Designing a minibinder against a strand edge of IalB

An exposed beta strand poses a two-part chemical problem. Its backbone offers hydrogen bonds to a partner that lines up alongside it, while its side chains mix greasy patches with charges that are costly to pull out of water. The site here is such an edge, on the invasion associated locus B (IalB) protein from Rhodobacterales.

Target sequence: MKHLVIGLVWVALSGNWAEAQVSEWGTSGDWHVRIDAAVGNGCYIEKDFESGIRLAFGYLPDLEGGFISAFSADWLERPLDETGNVKFFTSEEKFAGEVEMMVRDGMPGGRAFFNNPAFALEIAKRRSLRVLGPEGGEFEVDLTGSARAIAEMERCQAAQG

Starting binder, 63 residues: GIKYYLNFNKDLDKMTEKRAENMIEYAEEFIEEAEDEENKKYLRAQLQKLEEVLERKRRERRQ

Here is the predicted structure of the unmutated complex.
Amino acid sequence: MKHLVIGLVWVALSGNWAEAQVSEWGTSGDWHVRIDAAVGNGCYIEKDFESGIRLAFGYLPDLEGGFISAFSADWLERPLDETGNVKFFTSEEKFAGEVEMMVRDGMPGGRAFFNNPAFALEIAKRRSLRVLGPEGGEFEVDLTGSARAIAEMERCQAAQG
Amino acid sequence: GIKYYLNFNKDLDKMTEKRAENMIEYAEEFIEEAEDEENKKYLRAQLQKLEEVLERKRRERRQ
Repeated sequence: MKHLVIGLVWVALSGNWAEAQVSEWGTSGDWHVRIDAAVGNGCYIEKDFESGIRLAFGYLPDLEGGFISAFSADWLERPLDETGNVKFFTSEEKFAGEVEMMVRDGMPGGRAFFNNPAFALEIAKRRSLRVLGPEGGEFEVDLTGSARAIAEMERCQAAQG
Repeated sequence: GIKYYLNFNKDLDKMTEKRAENMIEYAEEFIEEAEDEENKKYLRAQLQKLEEVLERKRRERRQ
């Protein structure tokens, strides 16, 4: 018996490869510095808080801008094309802007786009951030170490082609 | 004092009438709260952009 070939197992793995577009550049304290190939090798800082919130700040080179994003497995999923409004509060600033609702790594959340990345990065460098999201949901996080992490992220971004 | 900012996607074609109306409300709130005249000037310029977007979206719907 010769030529019975059974090779059907590989189809189930194709969905997992989309998540491999993020690579690790390094760390700074509790912050990761990562690269997202899907947005044109945008470097960003990211931290998982004990509350379950994953918060990130960085660049979206393909969109010529920057972002703040937040995700949590405990949040409700929303239609992927839905856009909402968000406010960011620091001791120095109050921002109001748009947020795109999305799911990332299986977690619901959103991404706020900034035409000028400097605004997102100035927020990132504060000691704390309070976020008021769609439907009035809110959280507050301690951004300790973020300024140093942003400095490392800038080295990451300068190294990208 | 606290500085107030508004941010929205520079691709204004993606903004819906409802979101423009919501952002206008935020702009008006922030103009009233801000104490710095240069900050108010910035906010009024953003408000004008939002109002122009809303007007354009409404005209496009009539077609």

All structures and binding effects here are computed predictions, not measurements. The binder pairs its first strand with target residues Glu92 to Glu98 and lays its first helix over the adjoining sheet. Each mutant is compared with the template, meaning the best design so far. Substitutions always refer to the binder.

The first mutant combines Ile2Val, Tyr5Arg and Asn7Arg. Ile2 rests on target Glu93 and Lys94, Tyr5 lies against target Glu93 and Phe95, and Asn7 hydrogen bonds to the backbone of target Phe113. Predicted binding is far down on the template. No reliable docked arrangement emerges. Two arginines may suit this partly aromatic surface poorly, but the three changes cannot be separated.

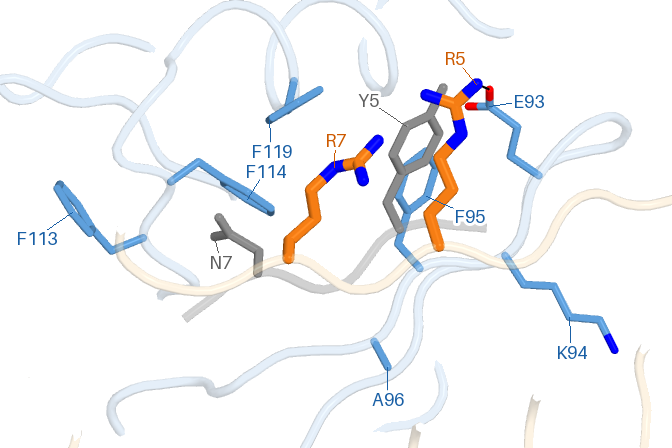
Asn7Arg and Tyr5Arg near target Phe95, Phe113 and Phe119, with old side chains gray, new ones orange and target residues blue. Each close-up shows one of several predicted models, with close polar atoms joined by dashes; the description keeps to bonds found in a majority of the models.

Next come Asn7Gln, Tyr26Phe and Glu29Asp. Asn7 sits in the pairing strand, while in the helix Tyr26 covers target Asn85, Lys87 and Ala96 and Glu29 forms a salt bridge with that lysine. This binder is a stronger predicted hit and becomes the template. Gln7 keeps the strand pairing, adds a hydrogen bond to the target's Glu98 backbone, and lies against its Gly97, Phe113 and Phe114. Phe26 keeps the tyrosine's contacts, and Asp29 loses the bridge. Glutamine's extra reach is a plausible source of the gain, though it is not isolated.

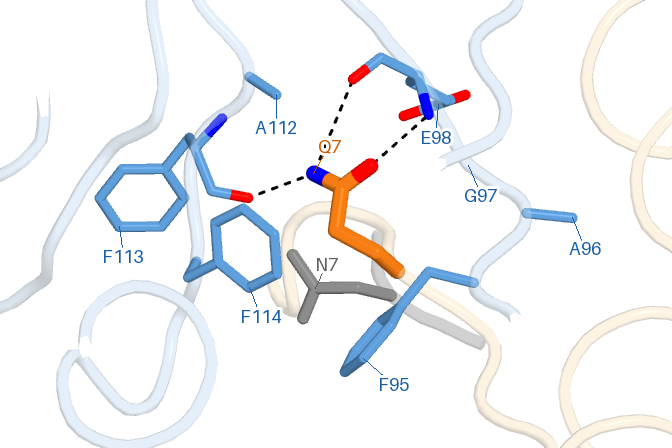
Asn7Gln beside target Gly97, Glu98, Phe113 and Phe114.

Tyr4Asn, Lys10Ala and Phe30Leu are made together. Tyr4 leans on target Lys94, Lys10 in the loop after the strand touches target Asn115, and Phe30 in the helix covers target Lys94, Phe95 and Ala96. The modelled grip loosens sharply, and no dependable complex is found. Removing both rings around the target lysine may be the cause.

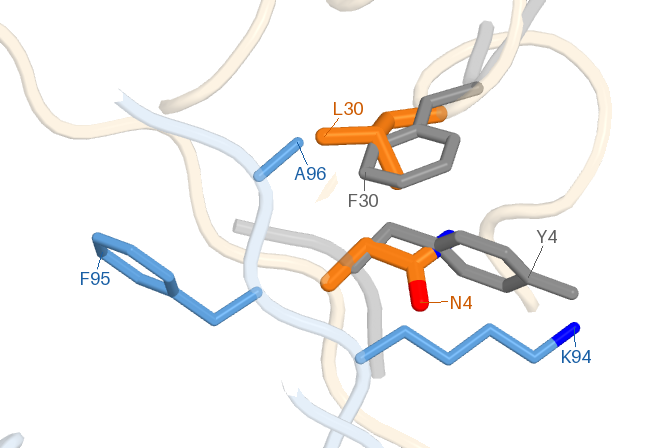
Phe30Leu and Tyr4Asn near target Lys94, Phe95 and Ala96.

Arg44Glu reverses a charge in the second helix, where the arginine has no lasting contact with the target. If it is made, the binder is expected to bind worse. Glu44 does not reach the target either, although binder Asn9 leaves target Phe113 and Gln7 picks up target Phe95. Local contacts do not explain the loss, so an effect on the fold or overall charge is only a guess.

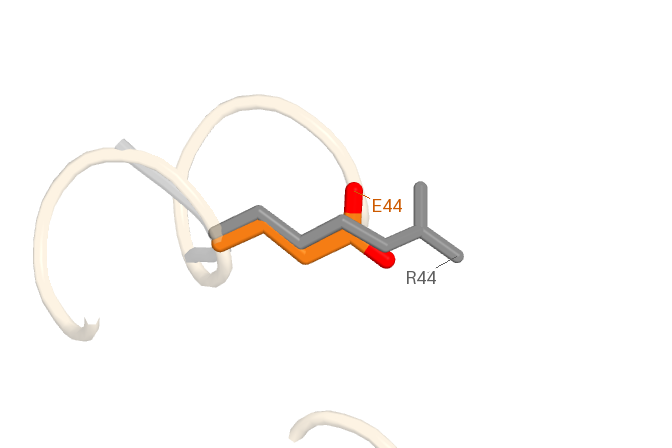
Arg44Glu, with no target residue close enough to draw.

The next mutant carries Tyr5Gln, Lys10Asn and Arg19Leu. Tyr5 lies against target Glu93, Phe95 and Phe119, Lys10 meets target Asn115, and Arg19 in the helix touches target Thr83 and forms a salt bridge with Glu98. With these applied, binding is expected to weaken greatly. Gln5 keeps the backbone pairing but none of the ring's packing, Asn10 hydrogen bonds to target Asn115, and Leu19 touches target Glu98 without a countercharge. Losing either the ring or the bridge could be costly.

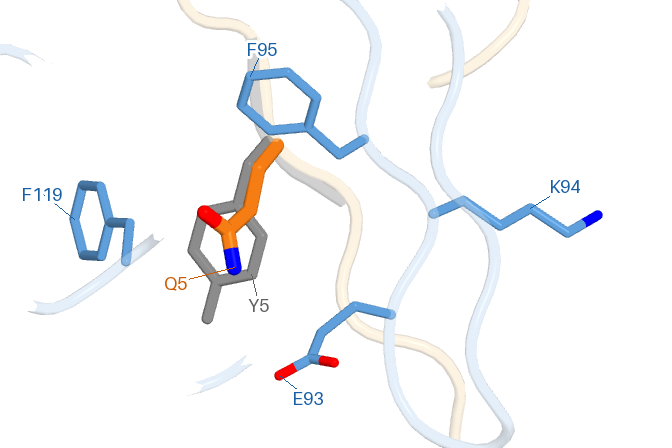
Tyr5Gln near target Glu93, Phe95 and Phe119.

Glu33Gly changes a residue late in the first helix that now only grazes target Lys94. It is predicted to impair binding severely. Gly33 makes no stable contact, and binder Gln7 and Asn9 both let go of target Phe113. So light a contact hardly explains so large a loss. Glycine is a poor helix former, and it may unsettle the helix carrying Phe26 and Phe30.

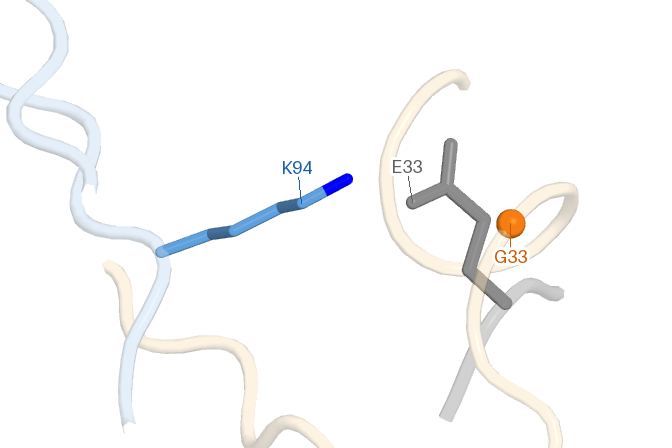
Glu33Gly near target Lys94.

Gln7Glu swaps an amide for a carboxylate where the side chain hydrogen bonds to the backbone of target Glu98 and Phe113. Computed binding is far down. Glu7 loses those bonds and the strand pairing with target Glu98, and turns to target Asn115 and Phe119. The shape is nearly unchanged, so the likely trouble is that glutamate cannot donate to backbone carbonyls and brings negative charge near the target's glutamate.

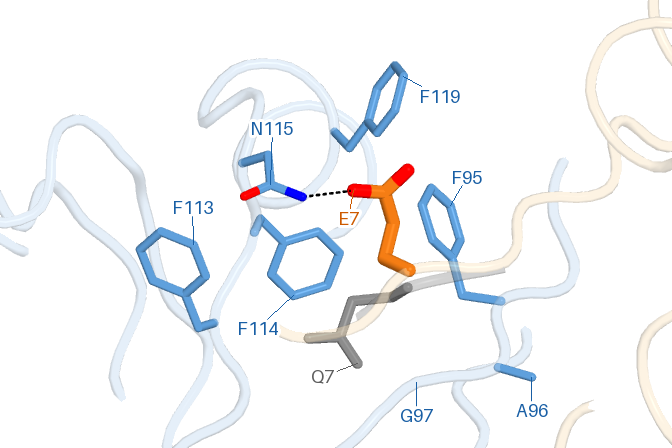
Gln7Glu among target Phe113, Phe114, Asn115 and Phe119.

Lys10Gly removes a loop side chain that rests on target Asn115, to which its backbone also hydrogen bonds. The result is a stronger predicted hit and the new template. Gly10 keeps the backbone bond, and binder Asn22 gains a hydrogen bond to target Asn85. Glycine allows backbone angles that other residues find awkward, which may let this loop settle with less strain.

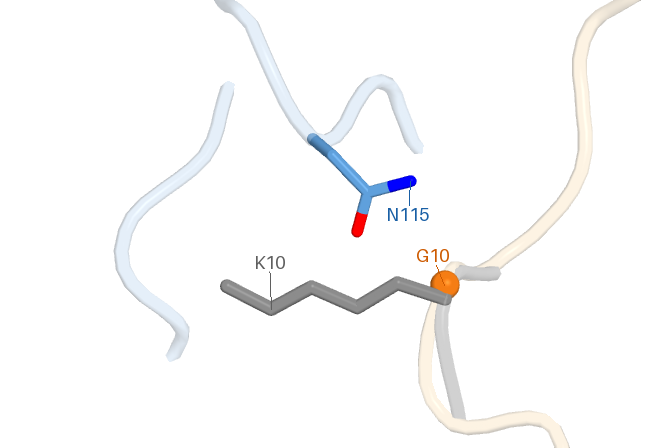
Lys10Gly beside target Asn115.

Tyr5Phe, Leu6Phe and Gly10Phe follow. Tyr5 sits against target Glu93, Phe95 and Phe119, Leu6 just brushes target Ala96, and Gly10 bonds to target Asn115. The predicted grip loosens drastically, with no trustworthy binding arrangement. Added bulk in the strand or loop could be responsible, so this says little about the tyrosine hydroxyl alone.

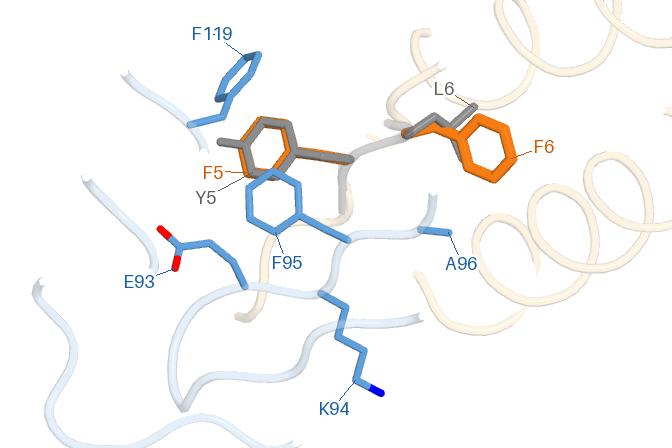
Tyr5Phe and Leu6Phe near target Glu93, Phe95, Ala96 and Phe119.

Phe26Asp replaces the helix ring that covers target Asn85, Lys87, Ala96 and Gly97. With this change the binder is expected to bind far worse. Asp26 forms a salt bridge with target Lys87 and still touches Ala96, but gives up the rest, and binder Gln7 loses contact with target Gly97. Alanine and glycine leave a low, flat patch on the target, and an ion pair apparently cannot replace a ring covering it.

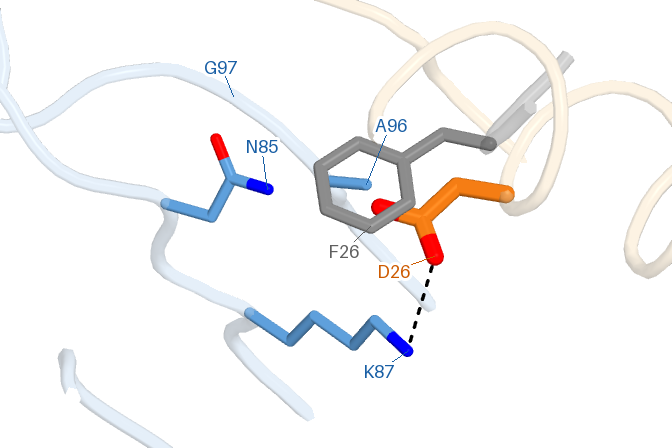
Phe26Asp against target Asn85, Lys87, Ala96 and Gly97.

Asn9Leu, Met23Lys and Phe30Gln come as a set. Asn9 in the loop touches target Phe113, Met23 in the helix lies over target Gly97 and Glu98, and Phe30 covers target Lys94 to Ala96. Binding is expected to weaken drastically, and no convincing complex forms in the prediction. Two hydrophobic residues on the helix's binding face turn polar at once, which is a likely cause, though Leu9 may contribute.

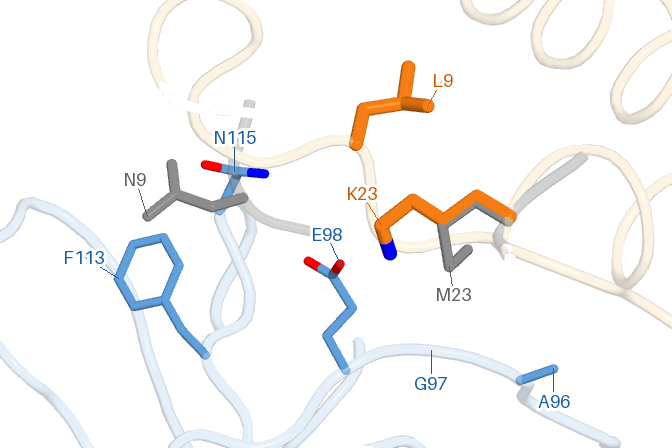
Met23Lys and Asn9Leu, laid onto the earlier design's pose, near target Gly97, Glu98 and Phe113.

Another mutant combines Phe8Tyr, Glu28Lys and Asp29Glu. Phe8 in the loop rests on target Glu98 and bonds through its backbone to target Asn115, while neither helix residue holds a steady contact. The combination is predicted to improve binding, and it becomes the template. Tyr8 keeps the same contacts, Lys28 stays clear of the target, and Glu29 restores the salt bridge with target Lys87, although binder Asn22 loses its hydrogen bond. The bridge is the most visible explanation, but the other substitutions may share the credit.

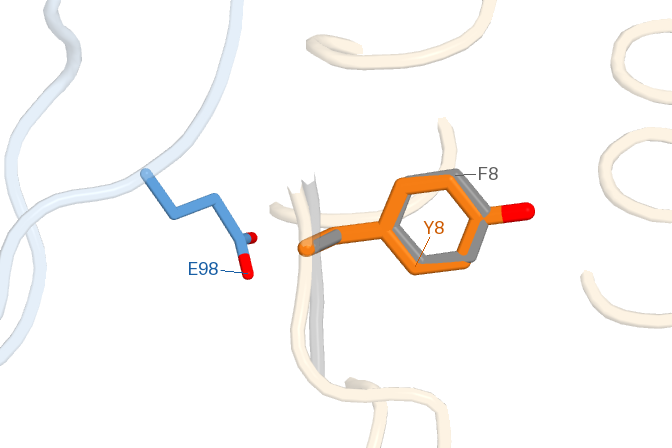
Phe8Tyr beside target Glu98.

Leu6Ile, Gly10Gln and Glu29Asp alter the light touch on target Ala96, the backbone bond to target Asn115 and the bridge to target Lys87, respectively. Modelled binding is far down. Ile6 behaves like the leucine, Asp29 again falls short of the lysine, and Gln10 moves onto target Phe113. Binder residues 8 and 10 both lose their backbone bonds to target Asn115. Since Asp29 was present in earlier templates, the shifted loop looks the likelier culprit.

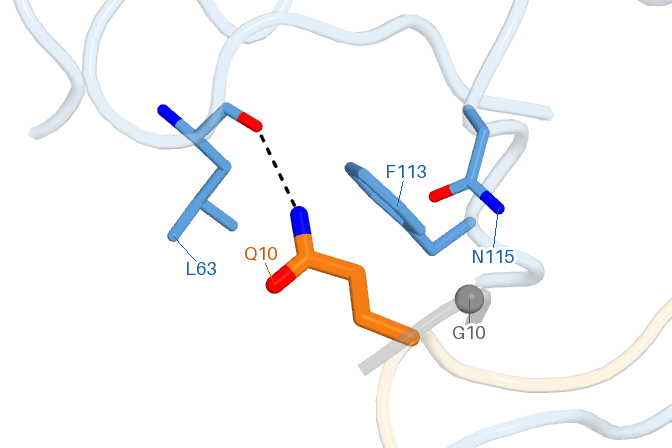
Gly10Gln near target Leu63, Phe113 and Asn115.

Next are Lys3Asn, Tyr4Phe and Asn22Phe. Lys3 pairs its backbone with target Glu92 and Lys94, Tyr4 leans on that lysine, and Asn22 only skims target Asn85. This binder is a much weaker predicted hit. Both phenylalanines keep the old contacts, but Asn3 no longer pairs with target Glu92, and binder Ile2 slips off target Glu92 and Lys94. Asparagine is a weak strand former, so the end of the strand may be fraying.

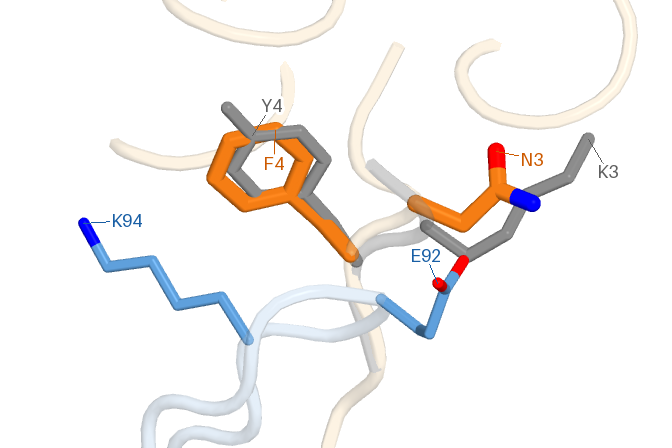
Lys3Asn and Tyr4Phe near target Glu92 and Lys94.

Phe30Tyr adds a hydroxyl to the ring covering target Lys94, Phe95 and Ala96. The computed grip neither tightens nor loosens appreciably, so the template keeps Phe30. Tyr30 touches the same residues, suggesting that the ring does the work and the hydroxyl is simply tolerated.

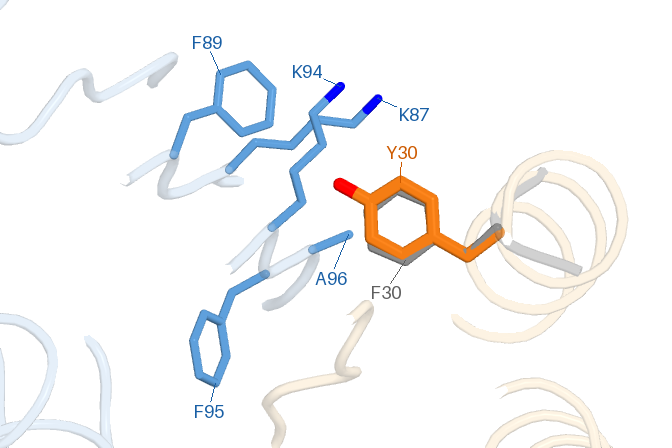
Phe30Tyr near target Lys87, Phe89, Lys94, Phe95 and Ala96.

Arg19Gln neutralizes the helix residue that touches target Thr83 and forms a salt bridge with target Glu98. If it is made, the binder is predicted to bind worse. Gln19 hydrogen bonds to both residues, but the bridge is gone and binder Met23 loses its contact with target Glu98. Neutral hydrogen bonds seem an incomplete substitute for a positive charge here.

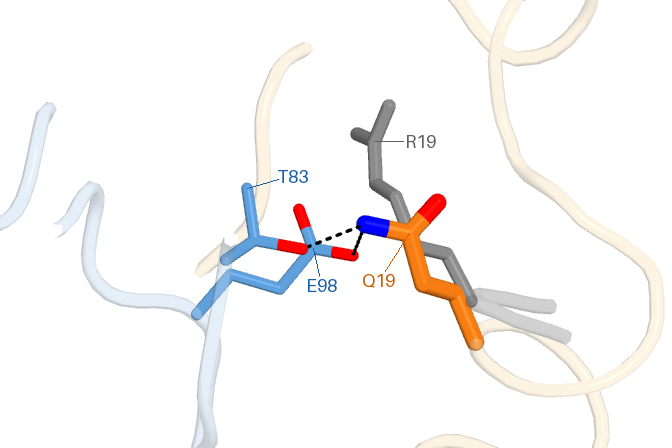
Arg19Gln between target Thr83 and Glu98.

Gly10Lys returns the original side chain to the loop position whose backbone bonds to target Asn115. When it is applied, binding is expected to weaken. Lys10 keeps that bond and adds side chain contact with the asparagine, while binder Met23 again loses target Glu98. This mirrors Lys10Gly and supports the idea that loop freedom is worth more here than extra contact.

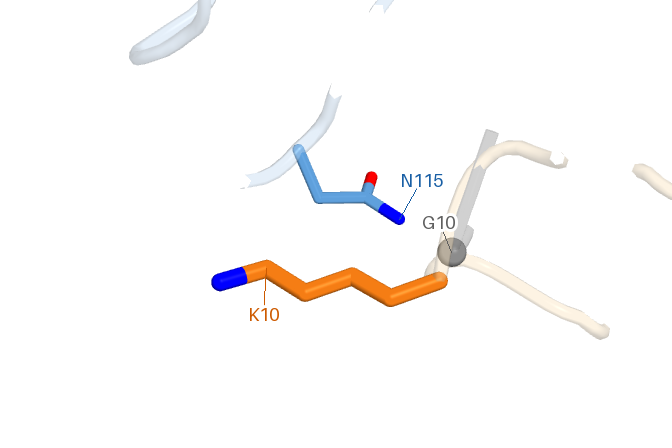
Gly10Lys beside target Asn115.

Tyr4Gly, Tyr5Glu and Gly10Ala change the ring on target Lys94, the ring on target Glu93, Phe95 and Phe119, and the glycine at target Asn115. Together they are predicted to impair binding severely, and no credible bound arrangement remains. Glycine may weaken the strand, Glu5 would put an acid near target Glu93, and alanine may restrict the loop, but their shares are unknown.

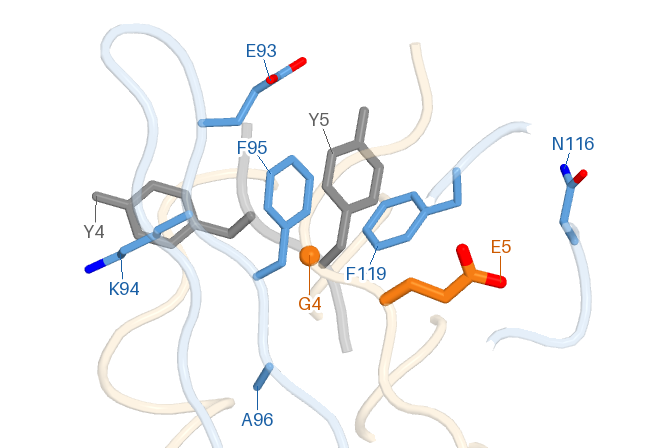
Tyr5Glu and Tyr4Gly near target Glu93, Lys94, Phe95 and Phe119.

The best design overall is the template from the Phe8Tyr, Glu28Lys and Asp29Glu mutant. It differs from the start by Asn7Gln, Phe8Tyr, Lys10Gly, Tyr26Phe and Glu28Lys, and is predicted to bind far better, with a confidently modelled interface.

Final sequence: GIKYYLQYNGDLDKMTEKRAENMIEFAKEFIEEAEDEENKKYLRAQLQKLEEVLERKRRERRQ

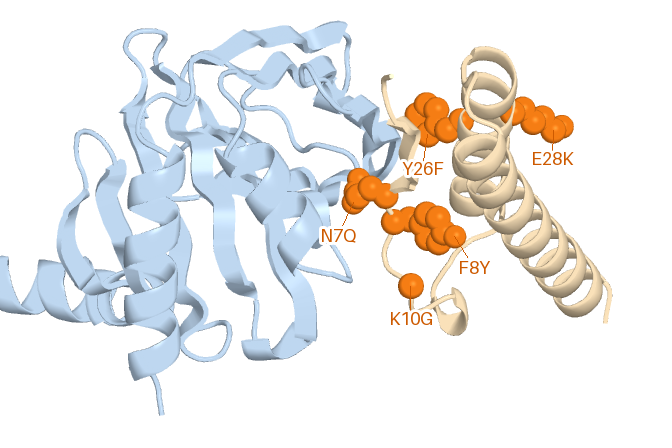
The final complex, target pale blue and binder pale orange, with side chains that differ from the start as orange spheres.

For this target, the predictions favor a binder strand whose residues 3, 5 and 7 pair with the target backbone from Glu92 to Glu98. Position 7 suits a neutral amide, with glutamine reaching the backbone of target Phe113, and position 10 suits glycine beside target Asn115. Tyrosines at binder positions 4 and 5 look worth keeping, although they were only changed in combination.

On the binder helix, the predictions favor an aromatic ring at 26 over target Ala96 and Gly97, phenylalanine or tyrosine at 30 over target Lys94 to Ala96, and probably a hydrophobic residue at 23. Charges belong at the rim, with Arg19 facing target Glu98 and, less certainly, Glu29 reaching target Lys87. The predictions argue against acids at binder positions 7 and 26, glycine at helix position 33, and reversing the charge of Arg44, even though it lies away from the interface.